Side-chain requirements for an antibody against a Pseudofrankia CoA-binding protein

The site studied here, on a CoA-binding protein from Pseudofrankia, posed a problem of mixed chemistry. Acidic and basic side chains lay beside a stretch rich in alanine and glycine, which offered little besides backbone and small nonpolar surfaces. A binder had to accommodate both charges while fitting closely against that spare stretch.

The target sequence was: MTGARMVVAIGVRYGDDETVRSLLVDTETWAVVGLSDNRARTAYQIAHYLREHGKRVIPVHPSKAEFEGEPGYARVTDIPFKVDVVDVFVRSELAGPVVDDAIAAGAGALWLQLGVRDEAAAARAEKAGLRVVMDTCPKIEAHLANW

The starting antibody Fv was: VH: EVQLVESGGGLIQPGGSLRLSCVVSGFTIGNQRMSWIRQAPGKGLEWVSVIYGNGKTYYADSVKGRFTISRDSSQNTLYLQMNSLRAEDTAVYYCAREVGSEFAWGQGTLVTVSS VL: DIQMTQSPSPLSASVGDRVTITCQASQDVYRYLNWYQQKPGKAPKLLIHDAKRLEAGVPSRFSGSGSGTDFTFTISSLQPEDIATYYCQQDYTIPLTFGGGTKVEIK

The two are predicted to dock like this:
């Protein structure tokens, strides 16, 4: 059986608690899109939080800034190795192309951060077989992983 | 239900050409990462080629320059154009889809390259 | 390229035996290691992904462990229907590479 996703027939789609928990606990490599070397940005703070909890964080940003020894990439599709989760910090209006890159790269899951919503892109990702979490933050959900 | 069906295999002489097809259902191929993997008779599995959803392609050294992976999104079909075939290309060819850690495989099509 | 070295090959065991197959990668592949079962004339079937995650419908007698470069696949109590060739495969980077296979036979 292929992985079915919970789909809310109307309104904003959310990952259920088991999906969220599985992404926090059972994954290793997270590509964080919108991660530059600006330490004041939420993307940087959450990237650091993920790394402290055992994730390998790959920075994705036009600047190609490195993050804690990992080289930066301009696009998810440029990453030459396995990516479990694409974690999206770009504005909702810019999320569509990023989601399409995640699908194209064959990533296992899409995480749209708190305040990032694109229901059409999320639906494309779900149809392509990705697990999807939207409009939330790993730090807010950390209790599901006992972090 | 995800299904992948390969076709186009057969017997061909060295130096010849074949095009393999993989018709998929249960998903849209045009944005998916897709691979060809082969297995020579009595031997192990060997990755051949991949096409990413954005069209980037990569090839095993043993086939680079001779094989071309492509797709037709309107027909939901993946292709492998095989030129300058050699005896060592004799194998069952599988197409596969990878999403995260999930692989879906076809049943394969046999290519035999023999004089 | 990442070389995958699989042992033993072949392997003979009796029904009920614990079977252990090892797989070593030439470079760190983190947890991105799959195990496949292939029966004659059939396509490979994915049993385990990410080193230890069983696919849906796979019997619990199958298990996997390891990370980095050293991985182990175990059948806790061999059954007649488990006669097959087993392959490890790294799923970390392209080219995706496979171990040489372990043919498991009943003696």
């Amino acid at each position: 059986m292929t992985g079915a996703r919970m789909v809310v027939a109307i309104g904003v789609r959310y990952g259920d608690d088991e999906t969220v928990r599985s992404l926090l606990v059972d994954t290793e490599t997270w590509a964080v899109v919108g991660l530059s070397d600006n330490r004041a940005r939420t993307a940087y703070q959450i990237a650091h939080y993920l790394r402290e909890h055992g994730k390998r964080v790959i920075p994705v940003h036009p600047s190609k800034a490195e993050f804690e020894g990992e080289p930066g990439y301009a696009r998810v599709t440029d990453i030459p190795f396995k990516v479990d989760v694409v974690d999206v910090f770009v504005r909702s209006e810019l999320a569509g192309p990023v989601v399409d890159d995640a699908i194209a790269a064959g990533a296992g899951a899409l995480w749209l951060q708190l305040g990032v919503r694109d229901e059409a892109a999320a639906a494309r990702a779900e149809k392509a077989g990705l697990r999807v979490v939207m409009d939330t933050c790993p730090k807010i959900e950390a209790h599901l992983a006992n972090w | 239900e995800v299904q992948l069906v390969e076709s186009g295999g057969g017997l061909i002489q060295p130096g010849g050409s074949l095009r393999l097809s993989c018709v998929v259902s249960g998903f849209t191929i045009g944005n998916q990462r897709m691979s060809w993997i082969r297995q020579a008779p009595g031997k192990g599995l060997e990755w051949v080629s991949v096409i990413y959803g954005n069209g980037k392609t990569y090839y095993a050294d043993s086939v680079k320059g001779r094989f071309t992976i492509s797709r037709d999104s309107s027909q939901n079909t993946l292709y492998l154009q095989m030129n300058s075939l050699r005896a060592e290309d004799t194998a069952v060819y599988y197409c596969a889809r990878e999403v995260g850690s999930e692989f879906a495989w076809g049943q394969g099509t046999l290519v035999t390259v023999s004089s | 390229d990442i070389q995958m070295t699989q042992s033993p090959s072949p392997l003979s065991a009796s029904v009920g035996d614990r079977v252990t197959i090892t797989c070593q990668a030439s470079q760190d592949v983190y947890r991105y290691l799959n195990w496949y079962q292939q029966k004659p004339g059939k396509a490979p079937k994915l049993l385990i992904h990410d080193a230890k995650r069983l696919e849906a419908g796979v019997p619990s007698r199958f298990s996997g462990s390891g990370s980095g470069t050293d991985f182990t696949f175990t059948i806790s109590s061999l059954q007649p229907e488990d006669i097959a060739t087993y392959y490890c495969q790294q799923d970390y980077t392209i080219p995706l590479t496979f171990g040489g296979g372990t043919k498991v036979e009943i003696k």

Residues were numbered sequentially along each chain, not by an antibody scheme. All structures, and all verdicts on whether binding rose, fell or held, came from computation rather than measurement.

The first step combined heavy-chain Val99Thr and Gly100Ile with light-chain Tyr30Trp and Asp50Glu. Val99 had packed on target Gly129 and Leu130, and the Gly100 backbone had hydrogen-bonded to target Lys82 and Gly106. Tyr30 had rested on target Glu28 and Arg56, while Asp50 lay near the like-charged target Asp84. Introducing these mutations sharply lowered predicted affinity, and no reliable complex emerged. A branched side chain may have crowded the close backbone approach at Gly100, although that mutation was not isolated.

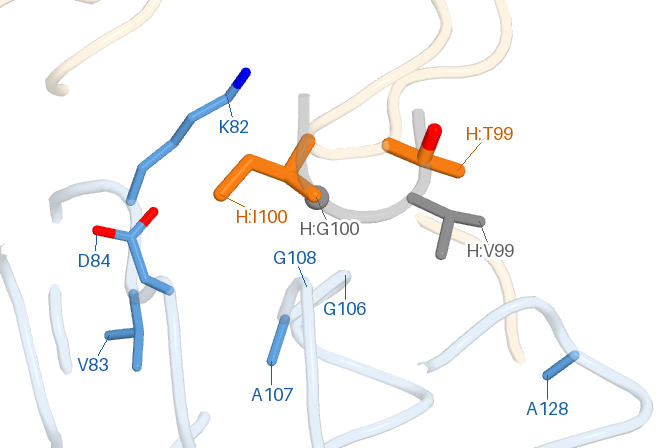
Heavy-chain Gly100Ile and Val99Thr near target Lys82, Gly106 and Ala128, with old side chains gray, new ones orange and target residues blue. Only one of the repeated predictions is pictured each time, with dashes for its possible hydrogen bonds; a bond that most other predictions lack is treated as absent in the text.

Step two made heavy-chain Tyr52Trp and light-chain Tyr32Trp. Tyr52 had packed on target Ala105, and Tyr32 had hydrogen-bonded to target Thr29 and Asp84 while lying against Lys82. The variant performed far worse than the running best in the predictions, and its placement was uncertain. Tryptophan is larger and lacks the hydroxyl, so it plausibly could not reproduce the bonds of Tyr32.

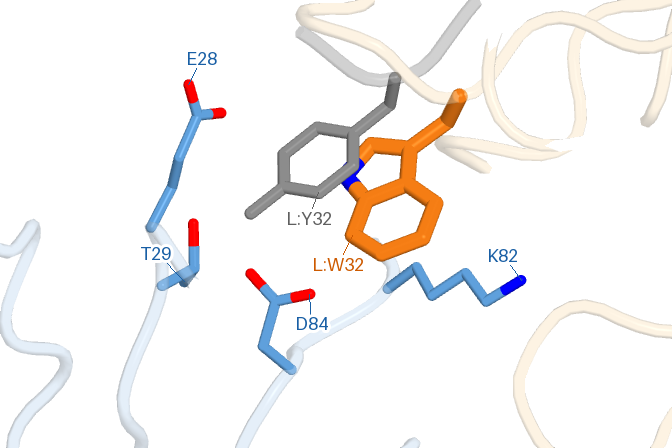
Light-chain Tyr32Trp with target Thr29, Lys82 and Asp84.

Step three joined heavy-chain Gly100Ala to light-chain Tyr32His and Arg53Ile. Gly100 and Tyr32 had both touched target Lys82, and Arg53 had formed a salt bridge with target Asp26. With these applied, binding was predicted to be greatly reduced, with no dependable pose. Histidine may have been too short to reach the partners of Tyr32, or even a methyl group too much at Gly100.

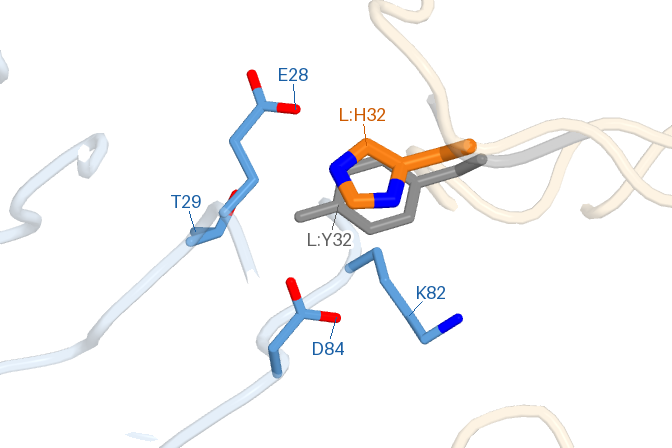
Light-chain Tyr32His, laid onto the earlier design's pose, with target Thr29, Lys82 and Asp84.

Step four concerned light-chain Arg31Ala and Tyr92Gly. Arg31 had bonded to the target Asp26 backbone and paired with Glu28. Tyr92 had hydrogen-bonded to target Arg56, packed on Phe81 and made a backbone bond with Lys82. Modelled binding worsened greatly, and the interface could not be resolved. Trimming two large side chains at once probably removed too much contact.

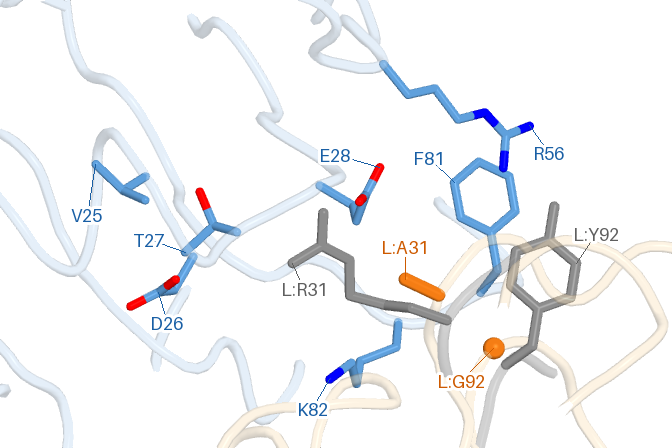
Light-chain Arg31Ala and Tyr92Gly with target Asp26, Glu28, Arg56 and Phe81.

Heavy-chain Asn54Gly and Glu98Leu made up step five. Asn54 had hydrogen-bonded to target Thr77, whereas Glu98 had only grazed target Lys82 and Gly106. Introducing the pair lowered expected affinity steeply and left no credible pose. Either the missing amide or the loss of an acid near the target lysine could have contributed.

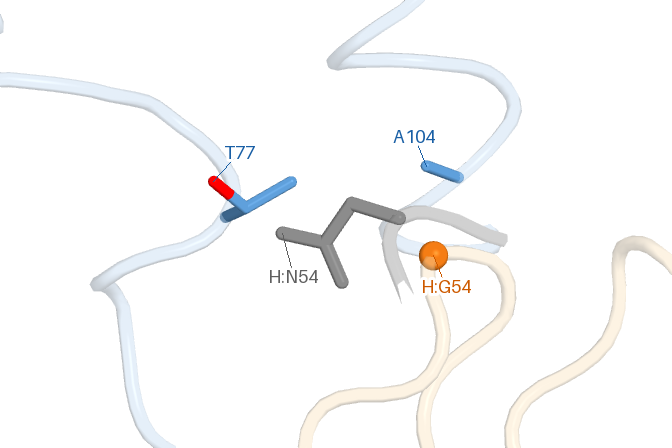
Heavy-chain Asn54Gly with target Thr77 and Ala104.

Step six brought heavy-chain Lys56Tyr and light-chain Asp50Tyr and Tyr92Thr. Lys56 had paired with target Asp78, Asp50 had sat near target Asp84, and Tyr92 had spanned target Arg56 and Phe81. This variant was computed to perform far below the running best, without a settled orientation. Any relief of repulsion at Asp50 was perhaps outweighed by added bulk or the forfeited salt bridge.

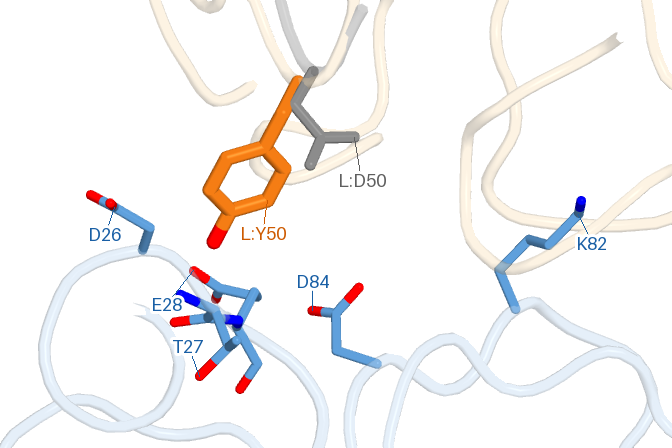
Light-chain Asp50Tyr with target Asp26, Glu28 and Asp84.

Step seven applied light-chain Arg31Lys and Ile94Leu. Arg31 had engaged target Asp26, Thr27 and Glu28, while Ile94 had scarcely reached target Pro80. With both in place, binding was predicted to be enhanced, and the variant became the running best. Lys31 kept the bond to the target Asp26 backbone and the packing on Glu28, but its salt bridge went to Asp84. Leu94 made no persistent contact. The lysine may have eased the repulsion between light-chain Asp50 and target Asp84, though its effect was not separated from that of Leu94.

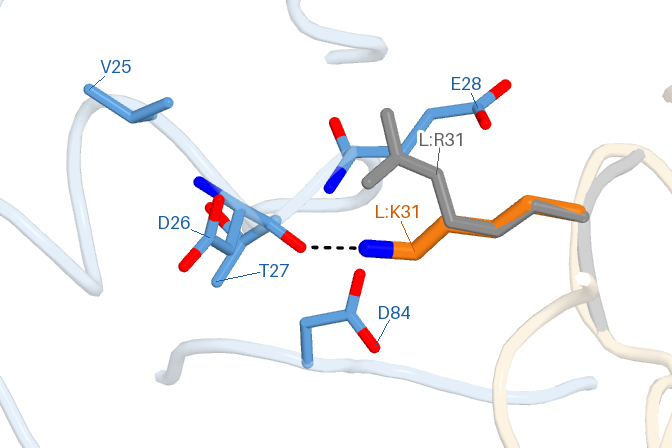
Light-chain Arg31Lys with target Asp26, Glu28 and Asp84.

Step eight comprised heavy-chain Asn54Val and Val99Asn and light-chain Lys31Arg and Tyr92His. The old residues had touched, respectively, target Thr77, Leu130, Asp84 and Phe81, among others. Computed binding deteriorated severely, and no trustworthy structure resulted. The variant put a polar amide at a nonpolar contact and reversed the recent lysine mutation, and either might have been costly.

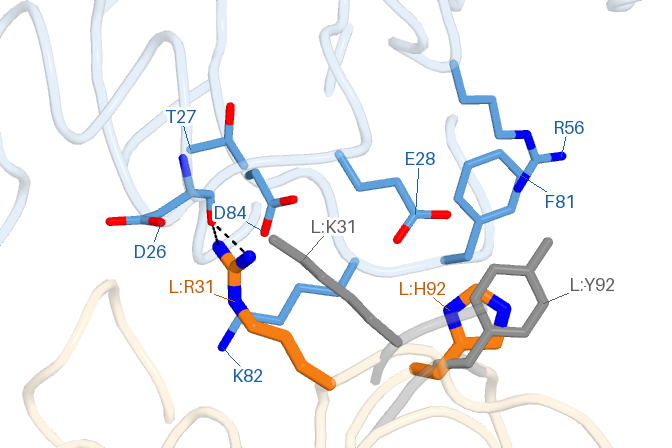
Light-chain Lys31Arg and Tyr92His with target Glu28, Arg56, Phe81 and Asp84.

Step nine combined heavy-chain Asn31Ile with light-chain Arg53Ile, Tyr92Asp and Thr93Val. Asn31 had packed on target Ile103, Arg53 had paired with target Asp26, Tyr92 had lain on target Phe81, and Thr93 had bonded to the target Pro80 backbone. Introducing all four greatly lowered predicted affinity and left the pose in doubt. One possible strain was that the new Asp92 directly followed light-chain Asp91, concentrating negative charge in that loop.

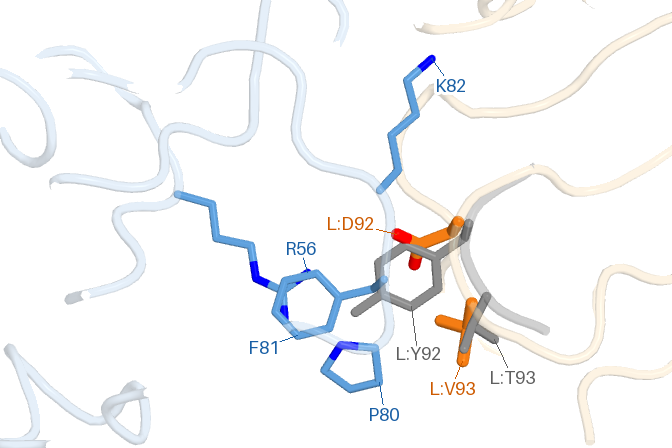
Light-chain Tyr92Asp and Thr93Val with target Arg56, Pro80, Phe81 and Lys82.

In step ten, light-chain Lys31Arg accompanied Tyr92Leu. Lys31 had paired with target Asp84, and Tyr92 had contacted target Arg56, Phe81 and Lys82. In the models the variant fell far short of the running best and found no stable placement. Leucine could not hydrogen-bond to target Arg56, and arginine may have given up the Asp84 pairing, but their shares were unknown.

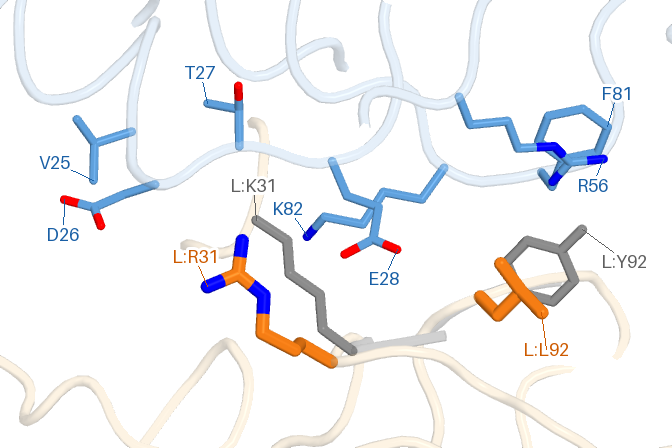
Light-chain Lys31Arg and Tyr92Leu with target Glu28, Arg56 and Phe81.

Step eleven made heavy-chain Arg33Ser, Lys56Gln and Gly100Leu, together with light-chain Tyr30His. Arg33 had bonded to the target Ala105 backbone, Lys56 to target Thr77 and Asp78, and Gly100 to target Lys82 and Gly106; Tyr30 had packed on target Glu28 and Arg56. Binding was expected to be much reduced, and the complex was poorly defined. Three polar anchors of the heavy chain had been altered together, probably more than the interface could absorb.

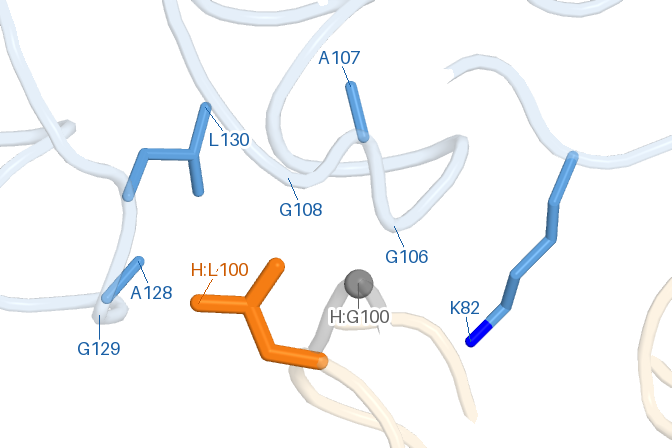
Heavy-chain Gly100Leu with target Lys82, Gly106 and Leu130.

Step twelve took heavy-chain Asn31Ile with light-chain Leu33Val, Arg53Ile and Tyr92Asp. Leu33 had made no lasting target contact, while the others had touched target Ile103, Asp26 and Phe81, respectively. Predicted binding worsened markedly, without a convincing pose. As in step nine, Asp92 sat beside light-chain Asp91, a possible shared cause.

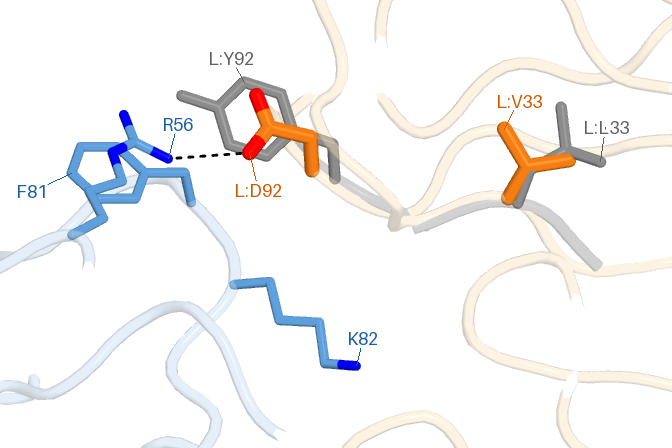
Light-chain Tyr92Asp and Leu33Val with target Arg56, Phe81 and Lys82.

Step thirteen involved heavy-chain Tyr52Ile and Gly100Thr and light-chain Arg53Met and Asp91Ala. Tyr52 and Gly100 had met target Ala105 and Gly106, while Arg53 and Asp91 had formed salt bridges with target Asp26 and Lys82. Introducing this set lowered computed affinity drastically, and no secure arrangement appeared. Crowding at Gly100 was again a reasonable suspect.

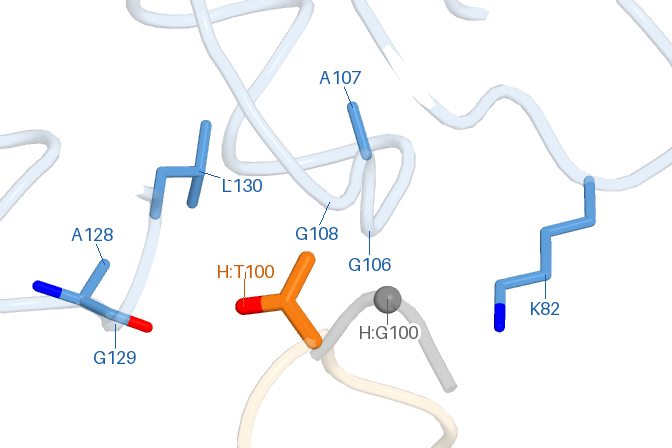
Heavy-chain Gly100Thr with target Lys82, Gly106 and Gly129.

Step fourteen joined heavy-chain Ile29Val to light-chain Arg53Ile and Thr93Val. Ile29 had had no regular target contact, Arg53 had paired with target Asp26, and Thr93 had bonded to the target Pro80 backbone. The variant was predicted to outperform the running best and replaced it. Ile53 still packed on target Asp26, Val93 packed on target Phe81, and Val29 stayed out of contact. Heavy-chain Arg33 gained packing on target Ala105, whereas heavy-chain Asn31 loosened from target Ile103 and Gly100 lost its bond to target Lys82. Valine plausibly suited the phenyl ring, and the Asp26 salt bridge appeared dispensable, but no mutation could be credited alone.

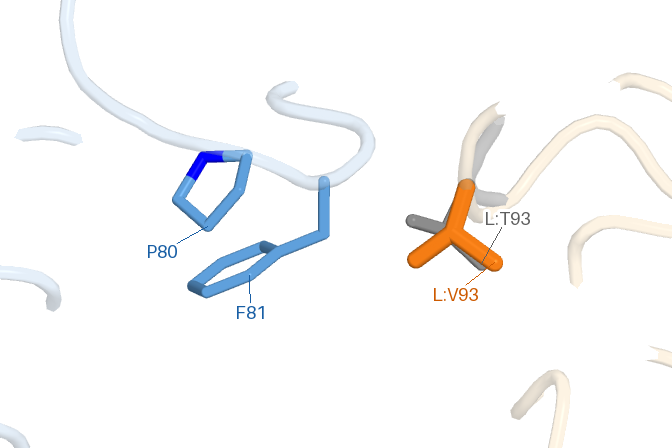
Light-chain Thr93Val with target Pro80 and Phe81.

Step fifteen introduced heavy-chain Arg33Tyr and Gly100Leu with light-chain Tyr30Arg and Asp50Tyr. Arg33 and Gly100 had bonded to the target backbone at Ala105 and Gly106, Tyr30 had packed on target Glu28, and Asp50 had remained near target Asp84. With these applied, modelled binding was strongly reduced and the pose indeterminate. Bulky replacements probably obstructed the approach to the target backbone.

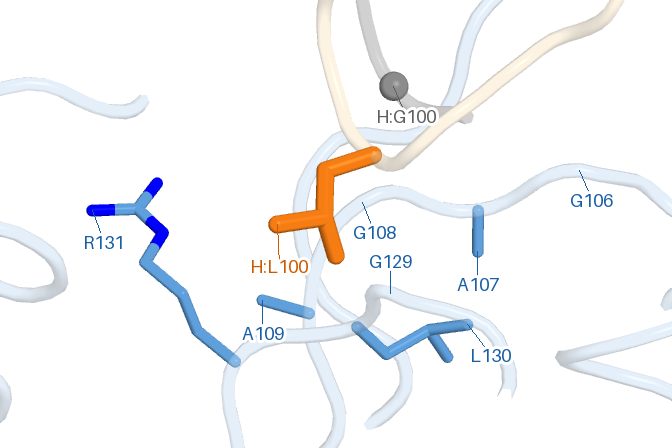
Heavy-chain Gly100Leu, laid onto the earlier design's pose, with target Gly106, Gly129 and Leu130.

Step sixteen consisted of heavy-chain Lys56Leu and Arg97Phe and light-chain Tyr30Phe and Tyr92His. Lys56 had bonded to target Thr77 and Asp78, Arg97 had brushed target Ala128, and the tyrosines had packed on target Glu28 and Phe81, respectively. Expected binding worsened greatly, and no pose could be trusted. Like the earlier replacements of Lys56, leucine removed the charge facing target Asp78, which may have mattered.

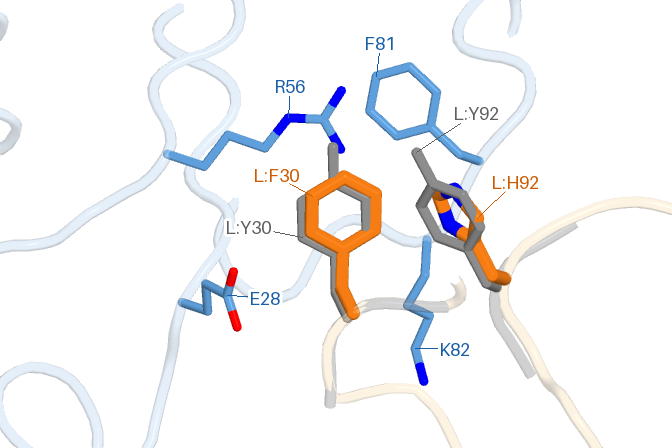
Light-chain Tyr92His and Tyr30Phe, laid onto the earlier design's pose, with target Glu28, Arg56 and Phe81.

Step seventeen combined heavy-chain Asn31Ile and Glu102Lys with light-chain Asp91Val and Tyr92Asp. Asn31 had only skimmed target Ile103 and Ala104, and Glu102 had made no sustained contact. Asp91 had paired with target Lys82, and Tyr92 had engaged target Arg56, Phe81 and Lys82. Introducing these mutations raised predicted affinity, and all four were carried forward.

Ile31 packed on target Ile103 and Val91 on target Lys82. Asp92 retained only the backbone bond to Lys82, and Lys102 made no steady contact. Target Lys82 now paired with heavy-chain Glu98 and regained its bond to Gly100, although it lost one to heavy-chain Ser101 and lay near the like-charged Arg33. Light-chain Lys31 lost its contacts with target Asp26 and Thr27. All four mutations of step nine were now present, so their effect evidently depended on context. Removing Asp91 may have made Asp92 tolerable, though this was not tested alone.

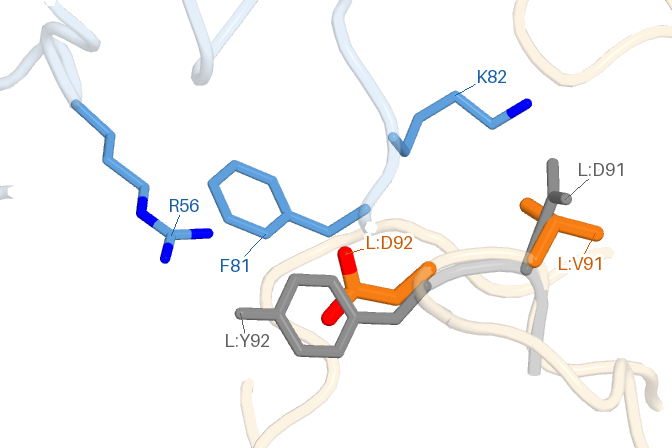
Light-chain Tyr92Asp and Asp91Val with target Arg56, Phe81 and Lys82.

This variant was the best overall, with a well-defined modelled interface and predicted binding far better than at the start. It carried heavy-chain Ile29Val, Asn31Ile and Glu102Lys, and light-chain Arg31Lys, Arg53Ile, Asp91Val, Tyr92Asp, Thr93Val and Ile94Leu.

Its sequence was: VH: EVQLVESGGGLIQPGGSLRLSCVVSGFTVGIQRMSWIRQAPGKGLEWVSVIYGNGKTYYADSVKGRFTISRDSSQNTLYLQMNSLRAEDTAVYYCAREVGSKFAWGQGTLVTVSS VL: DIQMTQSPSPLSASVGDRVTITCQASQDVYKYLNWYQQKPGKAPKLLIHDAKILEAGVPSRFSGSGSGTDFTFTISSLQPEDIATYYCQQVDVLPLTFGGGTKVEIK

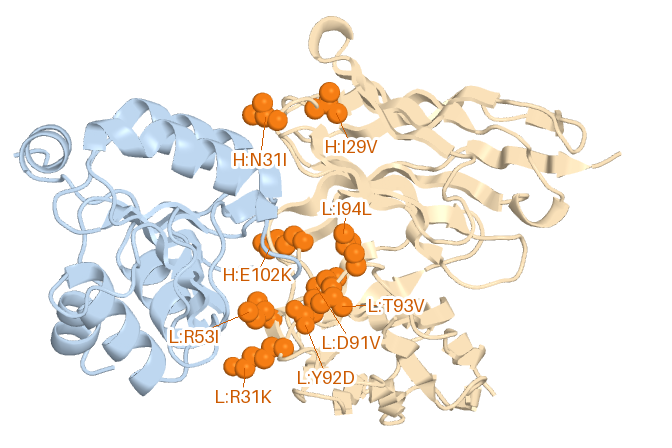
The whole final complex, with the target pale blue, the binder pale orange and side chains that differ from the start as orange spheres.

Since mutations always came in groups, the preferences at single positions remained inferences. The predictions favored a binder that surrounded target Lys82, with an acid at heavy-chain Glu98, packing from light-chain Tyr32 and Val91, and backbone bonds from heavy-chain Gly100 and light-chain residue 92. They favored keeping the hydroxyl-bearing ring of Tyr32 against target Thr29 and Asp84, and light-chain Tyr30 against target Glu28 and Arg56. In the heavy chain, Gly53, Arg33 and Gly100 bonded to the target backbone from Ala104 to Gly106, with Tyr52 packed alongside, while the Asn54 amide and Lys56 charge met target Thr77 and Asp78. Branched nonpolar side chains suited heavy-chain Ile31, heavy-chain Val99 and light-chain Val93, facing target Ile103, Leu130 and Phe81, respectively. The predictions argued against any side chain at heavy-chain Gly100, other rings at light-chain Tyr32, loss of the charge at heavy-chain Lys56, and adjacent acids at light-chain positions 91 and 92.